# Substitutions in a minibinder against a DinB-like protein

The target was a DinB-like domain-containing protein from a Chthonomonadales bacterium.

Target sequence: MIDPIDVIVTDTRKAAETLAANLSAMPDDRQDWRPLDAGRSALDQVQECAVINDFCAAILRDRKTPEGWSYDSYKAECAKLDTPTKAVQALGEATERLAAAITAFPSDALEIEVKLPFGDDFRASFLRVILMPYYNMVYHTGQIAYIQTLYGDTQMHGM

Starting minibinder, 66 residues: MSMKRFIELMDFLGQIRQQFKEATAELLKKVEEGEMTKEEAVIKIHRAFKQFMFKNMEEVEEEFLS

Folding the sequences together gives this model.
Amino acid sequence: MIDPIDVIVTDTRKAAETLAANLSAMPDDRQDWRPLDAGRSALDQVQECAVINDFCAAILRDRKTPEGWSYDSYKAECAKLDTPTKAVQALGEATERLAAAITAFPSDALEIEVKLPFGDDFRASFLRVILMPYYNMVYHTGQIAYIQTLYGDTQMHGM
Amino acid sequence: MSMKRFIELMDFLGQIRQQFKEATAELLKKVEEGEMTKEEAVIKIHRAFKQFMFKNMEEVEEEFLS
Repeated sequence: MIDPIDVIVTDTRKAAETLAANLSAMPDDRQDWRPLDAGRSALDQVQECAVINDFCAAILRDRKTPEGWSYDSYKAECAKLDTPTKAVQALGEATERLAAAITAFPSDALEIEVKLPFGDDFRASFLRVILMPYYNMVYHTGQIAYIQTLYGDTQMHGM
Repeated sequence: MSMKRFIELMDFLGQIRQQFKEATAELLKKVEEGEMTKEEAVIKIHRAFKQFMFKNMEEVEEEFLS
């Protein structure tokens, strides 16, 4: 019998590999290029995924939002990953910490809710916290594929 | 729980590829026709994929807990 948590962990790892492959497939001058000057670069989106994966891992380990978190502290963590090499390495390391936190999380607590710092009284189940990094990475892989199309790259990377 | 349905729902990459293709083509056509600015198109694409993501995640949660 396949454990559905193992499916989530396997797919989360695969999503991180695909996201990294899509950033790495971009030419050097496109990795931090901002479409329309208003869009987010591919690098920016990988930074977010690396930081969010660690944020979710910490929530799963401690069952609470990390103390001291703010939008400013989040932006500061993203800014540390200021090259594609740093961002890809951080993503891989954060994803392994997340995988460990998901695996260790007790199944009888999955429906318990935790307060998230995303507005007044914003709450999510721990199952939602387990799933969110996967969906965030898949979403941003799709955005990066769109950026690739804008400069003429229609190939599928990191299948 | 249906493991088959759960695995199919988790195949989010396959779903997002199709949604990307259709949504992108539609919005780019509206920009070319002057119905929408480039900035509006970026915002609409972002919102549509966030909504799709949350809907799919809710279905996965529902299947996981069923």

The binder laid two helices across a mostly helical site. At one end, the target offered a hydrophobic patch of Pro4, Val7, Ile8, Leu127 and Leu131, bordered by Arg128. From there the site ran past Tyr134, Tyr135, Tyr139 and Tyr146 to target loops carrying Leu36 and Met156.

All structures and outcomes here were computed, not measured, and real binding may differ. Each mutant was compared with the parent sequence, meaning the best design up to that point.

## 1. H46D/F64Y

The binder's His46 hydrogen-bonded to target Tyr139, while its Phe64 rested against target Pro4, Ile5, Ile8, Leu110 and Leu127. With H46D/F64Y, predicted binding improved, and both substitutions were kept.

Asp46 hydrogen-bonded to target Gln143 as well as Tyr139, and Tyr64 retained the old ring's partners. A carboxylate can accept hydrogen bonds from several donors, which may explain the gain, but neither substitution was tested alone.

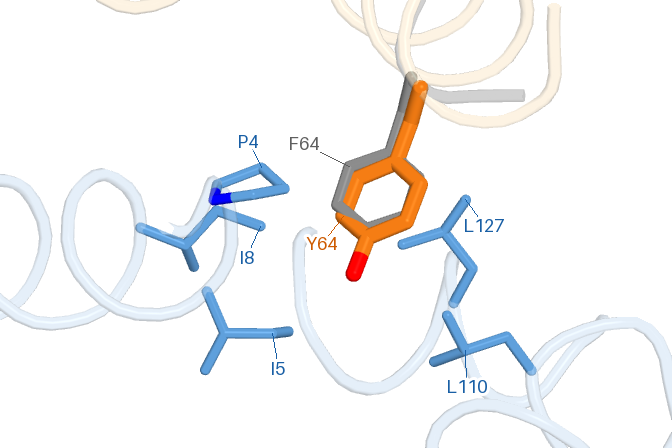
F64Y, with the old side chain gray, the new one orange, and target Pro4, Ile5, Ile8, Leu110 and Leu127 blue. Each close-up shows one of several predicted models, with close polar atoms joined by dashes; a bond that most other predictions lack is treated as absent in the text.

## 2. L9V/K21I

In the binder's first helix, Leu9 grazed target Tyr135 and Lys21 lay against target Met156. The L9V/K21I mutant scored far below the parent sequence and was dropped.

It could not be placed reliably on the target. Both new residues branch at the beta carbon, which may have strained the helix, though their effects could not be separated.

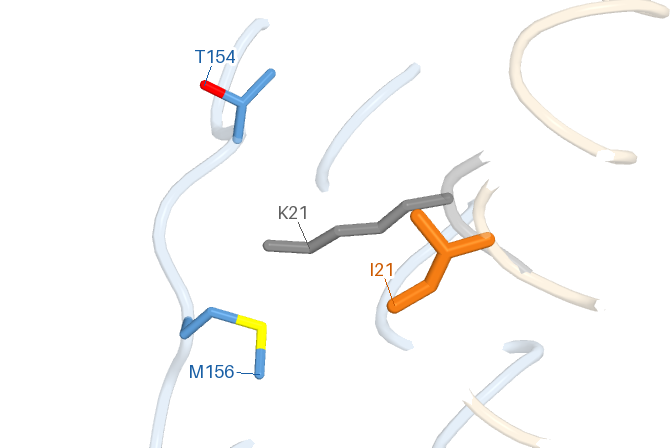
K21I overlaid on the parent's pose, near target Thr154 and Met156.

## 3. M53Q

Met53, in the binder's second helix, leaned on target Tyr135 and Tyr139. M53Q sharply reduced predicted binding, so methionine stayed.

No dependable complex emerged. Glutamine has a similar length but ends in a polar amide, suggesting that these rings needed a nonpolar partner.

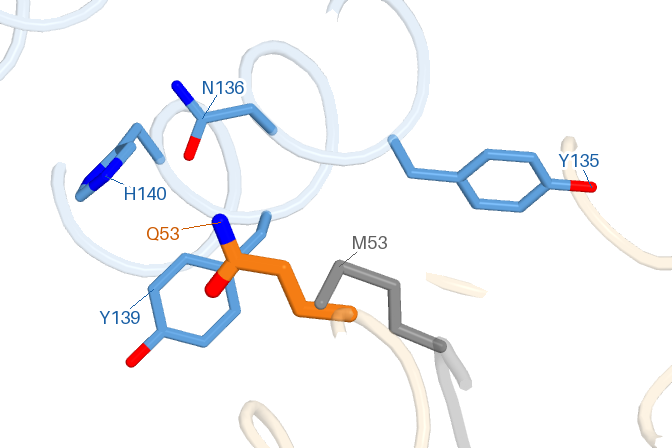
M53Q overlaid on the parent's pose, with target Tyr135, Asn136, Tyr139 and His140.

## 4. R17W

The binder's Arg17 touched target Met156 and Met159. R17W came out far ahead in the prediction and joined the parent sequence.

Trp17 kept Met156 and reached target Thr18, Val138, Thr141 and Ala145. Its broad, rigid ring probably covered these small side chains better than a flexible, charged arginine could. Nearby, a hydrogen bond with target Tyr134 moved from the backbone of binder Phe12 to that of Gly14.

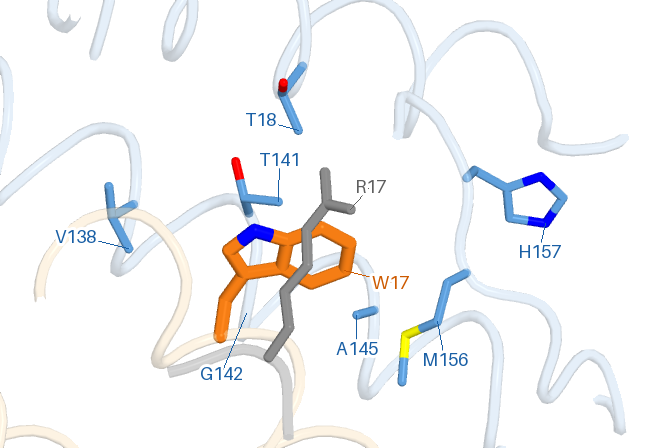
R17W among target Thr18, Val138, Thr141, Ala145 and Met156.

## 5. L28V/L65F

L28V/L65F changed two binder leucines: Leu28, which met target Thr149 and Leu150, and Leu65, which met target Glu111 and Leu127. Predicted binding was greatly reduced, and neither substitution was retained.

The binder's placement became uncertain. Valine may have been too short or phenylalanine too bulky, but this pair alone could not distinguish the two.

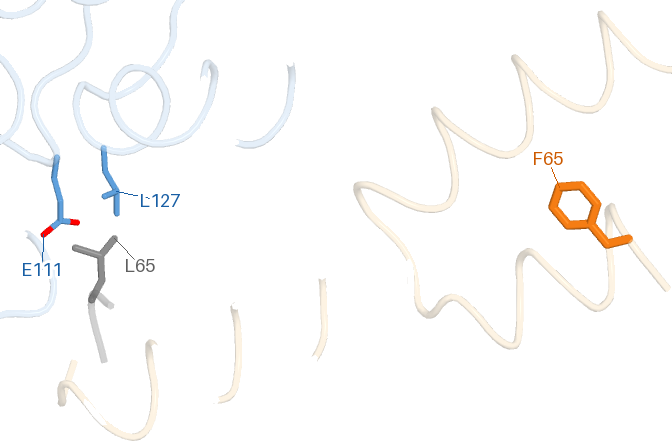
L65F overlaid on the parent's pose, beside target Glu111 and Leu127.

## 6. V60W

The binder's Val60 sat against target Leu131. V60W fell far behind in the prediction and was discarded.

There was no trustworthy arrangement to inspect. Tryptophan plausibly needed more room than this part of the hydrophobic patch allowed.

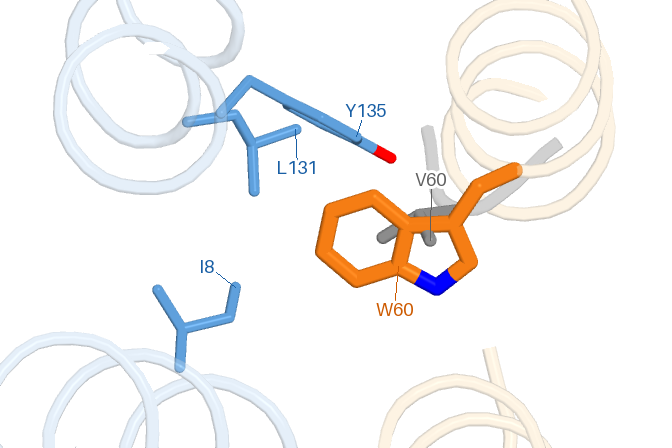
V60W with target Ile8, Leu131 and Tyr135.

## 7. L65F

Here L65F was made alone, replacing the binder leucine next to target Glu111 and Leu127. The mutant scored far below the parent sequence, which stood.

This substitution was enough to leave the complex unresolved, perhaps because a flat ring fitted poorly where a branched side chain had been. It could account for mutant 5, although that did not show L28V to be harmless.

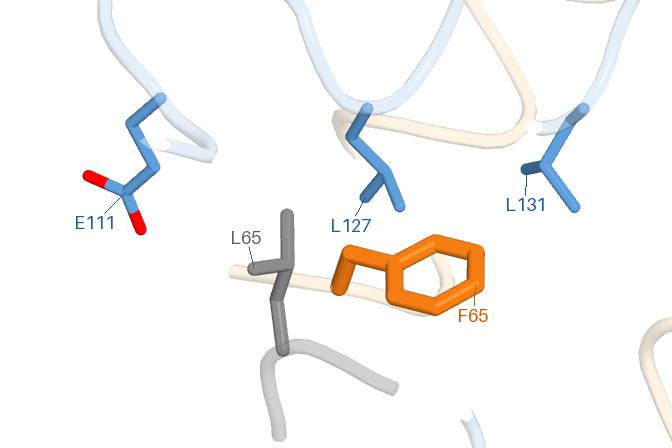
L65F with target Glu111, Leu127 and Leu131.

## 8. M3E

Met3 of the binder covered target Ile2 and Pro4. M3E reduced predicted binding and was not carried forward.

Glu3 touched the target's Met1 and Ile2 and hydrogen-bonded to the Ile2 backbone, but left Pro4. Other losses included binder Ile7 against target Val7 and binder Trp17 against target Val138. The new interactions apparently did not repay the lost nonpolar packing.

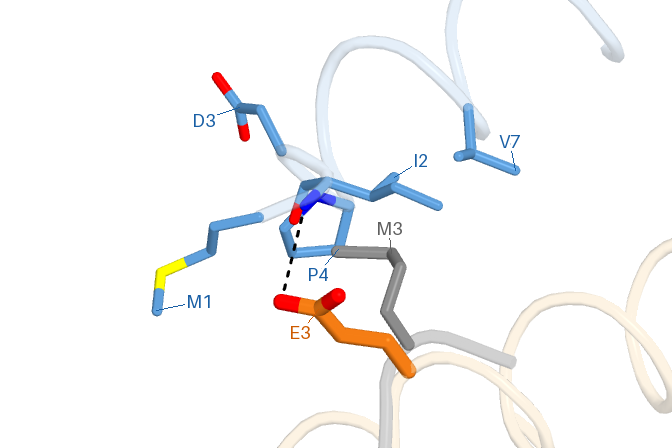
M3E beside target Met1, Ile2, Asp3, Pro4 and Val7.

## 9. G14H/K21Y

The backbone of binder Gly14 hydrogen-bonded to target Tyr134. Binder Lys21 by now touched target Ala145, Thr154 and Met156, and hydrogen-bonded to Gln148 and the backbones of Asp153 and Gln155. G14H/K21Y came out far behind in the prediction and was rejected.

No clear binding mode remained. Tyrosine probably could not reproduce lysine's hydrogen bonds, and histidine may have crowded the space beside glycine; either could have been responsible.

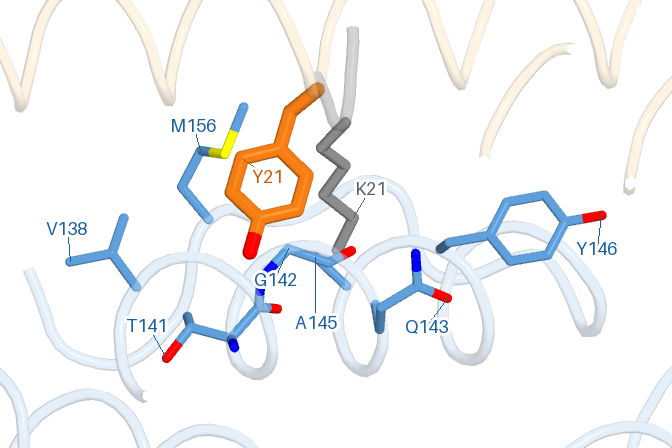
K21Y overlaid on the parent's pose, with target residues including Ala145, Tyr146 and Met156.

## 10. L28Q

L28Q put an amide where binder Leu28 contacted target Thr149 and Leu150. Predicted binding dropped steeply, and leucine was retained.

The model gave no firm position for this mutant. As at binder position 53, the likely cost was putting a polar group into a hydrophobic contact.

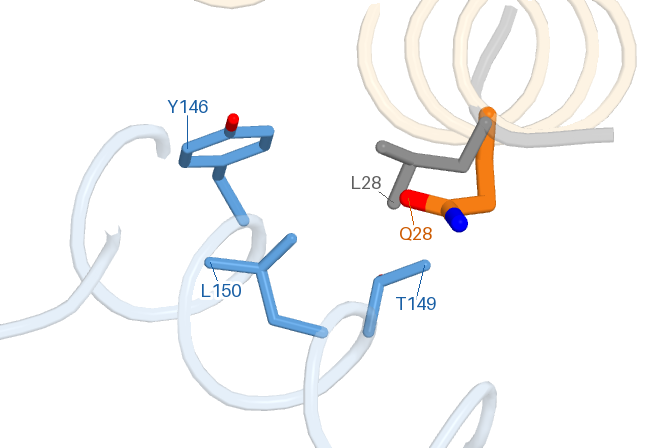
L28Q overlaid on the parent's pose, near target Tyr146, Thr149 and Leu150.

## 11. M10I/D46L

Binder Met10 lay among target Val7, Ile8, Asp11 and Tyr134, with a backbone hydrogen bond to the last. Binder Asp46 bonded to target Tyr139 and Gln143. M10I/D46L scored far below the parent sequence and was set aside.

Its contacts could not be assigned with confidence. Leucine's side chain cannot form aspartate's hydrogen bonds, and isoleucine is less adaptable than methionine, so either or both may have hurt.

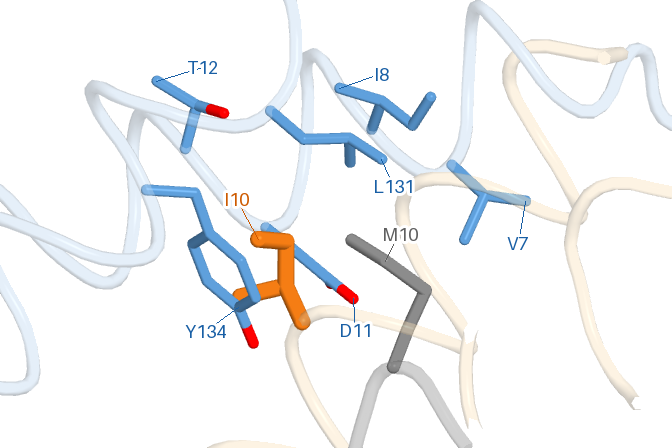
M10I overlaid on the parent's pose, with target Val7, Ile8, Asp11 and Tyr134.

## 12. T24S

The binder's Thr24 touched target Tyr146 and Thr149. T24S scored above the parent sequence and replaced it.

Ser24 kept only the contact with Tyr146. Removing a methyl group may have eased crowding, but the contacts themselves did not explain the gain.

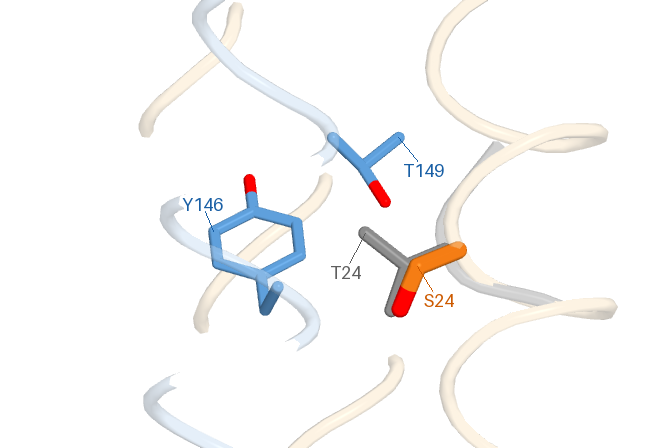
T24S next to target Tyr146 and Thr149.

## 13. V42F

Val42 approached target Tyr146 from the binder's second helix. V42F improved predicted binding and was adopted.

Phe42 spanned target Leu36, Gln143 and Tyr146, with a backbone hydrogen bond to Tyr146. Binder Lys38 also gained hydrogen bonds to target Tyr146 and the backbone of target Pro35. The ring seemed to fill space between the target's helix and loop that valine could not reach.

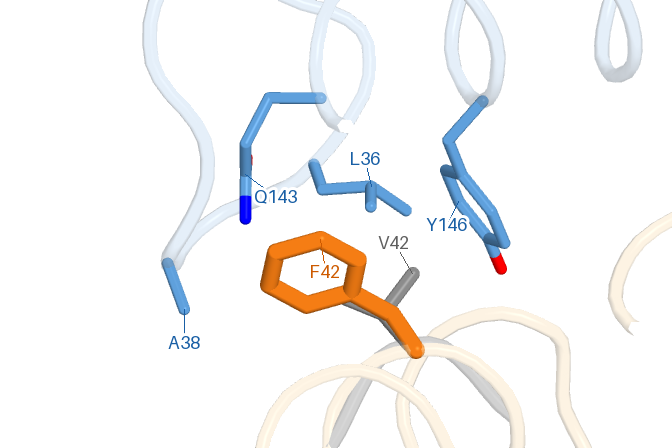
V42F among target Leu36, Ala38, Gln143 and Tyr146.

## 14. L13A/F49H

Binder Leu13 rested on target Tyr134, and binder Phe49 on target Tyr139 and Gly142. L13A/F49H left predicted binding essentially unchanged, so the parent sequence stayed.

Ala13 touched target Tyr134 and Tyr135, while His49 kept only Tyr139. Binder Asn56 gained a hydrogen bond to target Tyr135, but binder Trp17 lost target Val138. Such gains and losses may have cancelled.

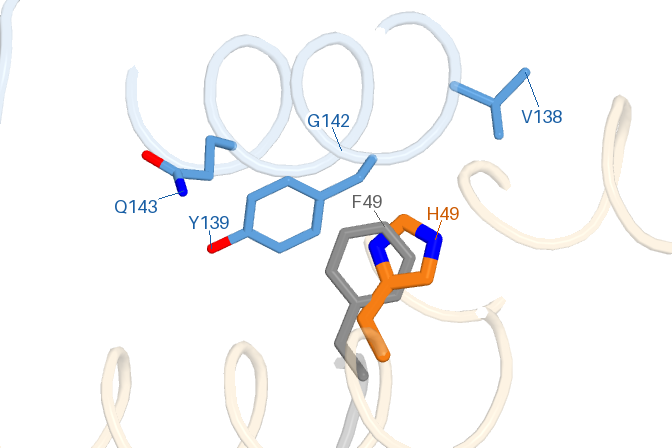
F49H with target Val138, Tyr139, Gly142 and Gln143.

## 15. L65F

L65F was made in a parent sequence that now held Ser24 and Phe42, with binder Leu65 still against target Glu111 and Leu127. The mutant came out far behind in the prediction and was dropped.

Again it lacked a reliable placement. Gains at the other end of the interface evidently did not offset the presumed misfit.

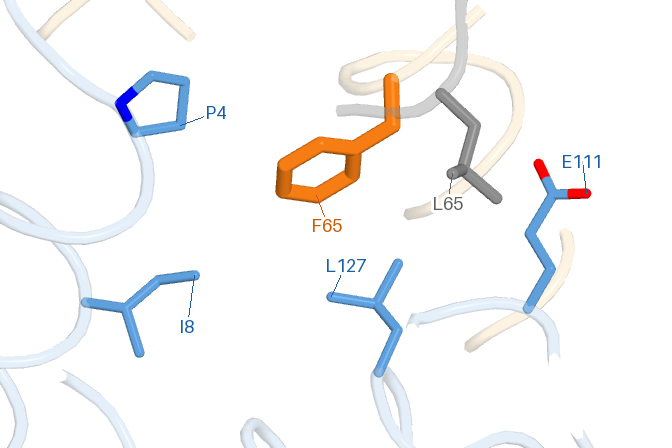
L65F near target Pro4, Ile8, Glu111 and Leu127.

## 16. L13A

L13A alone shortened the binder leucine lying on target Tyr134. It scored about level with the parent sequence and was not kept.

Ala13 again met target Tyr134 and Tyr135, and binder Asn56 bonded to Tyr135, while binder Phe20 lost target Gly142 and Tyr146. Read alongside mutant 14, this suggested that leucine's bulk was dispensable and that F49H had made little difference there.

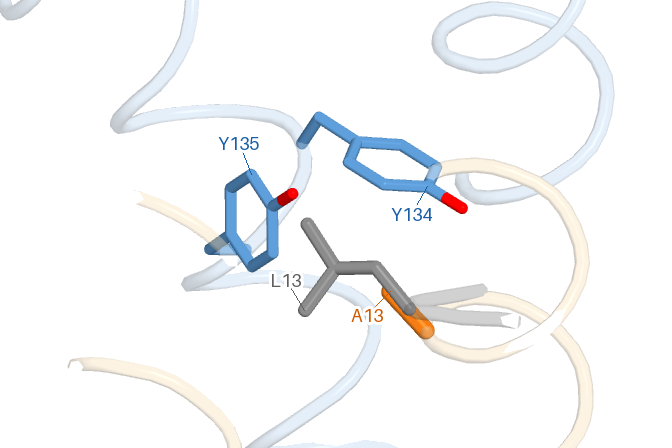
L13A beside target Tyr134 and Tyr135.

## 17. E61S

The binder's Glu61 formed a salt bridge with target Arg128 and lay along target Leu127 and Leu131. With E61S, predicted binding was much reduced, and glutamate stayed.

The modelled complex was too uncertain to interpret. Serine is short and neutral, so it probably gave up both the charge pairing and the packing.

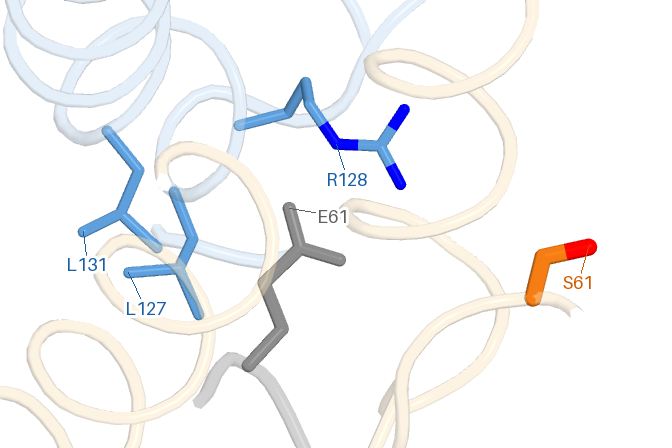
E61S overlaid on the parent's pose, with target Leu127, Arg128 and Leu131.

## 18. S24D

Binder Ser24 sat against target Tyr146. S24D scored far below the parent sequence, which was retained.

No convincing complex was found. Since serine had also outscored threonine, this position seemed to suit a very small, neutral residue, and burying a carboxylate beside the ring was probably costly.

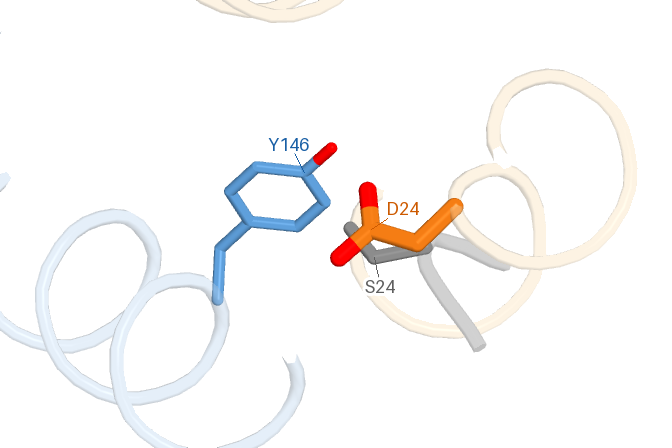
S24D next to target Tyr146.

## What the predictions favor

The best design was mutant 13, which carried R17W/T24S/V42F/H46D/F64Y. It scored far above the starting design, and its interface was predicted with confidence.

Final sequence: MSMKRFIELMDFLGQIWQQFKEASAELLKKVEEGEMTKEEAFIKIDRAFKQFMFKNMEEVEEEYLS

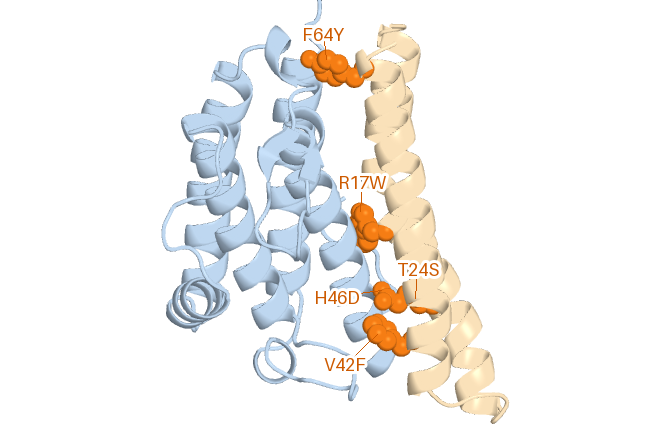
The final complex, with the target pale blue, the binder pale orange and side chains that differ from the start as orange spheres.

The predictions favor large aromatic residues where the target has surface left to cover. Tryptophan at binder position 17, over target Val138, Thr141 and Ala145, gave the largest step, and phenylalanine at 42 bridged target Leu36 and Tyr146. Beside that same tyrosine, binder position 24 did best as a small, neutral serine.

They also favor nonpolar side chains at binder Met3, Leu28, Met53, Val60 and Leu65, and charged ones with specific partners, most clearly Glu61 opposite target Arg128. Binder Asp46, bonded to target Tyr139 and Gln143, and binder Lys21, bonded to target Gln148 and the following loop, fit this pattern. However, like the binder's Met10, Gly14 and Tyr64, they were only changed in pairs. Binder positions 13 and 49 appeared more tolerant.

The changes to avoid, according to these predictions, are bulky rings at binder positions 60 and 65, polar replacements at 3, 28 and 53, a negative charge at 24, and loss of the long acidic side chain at 61.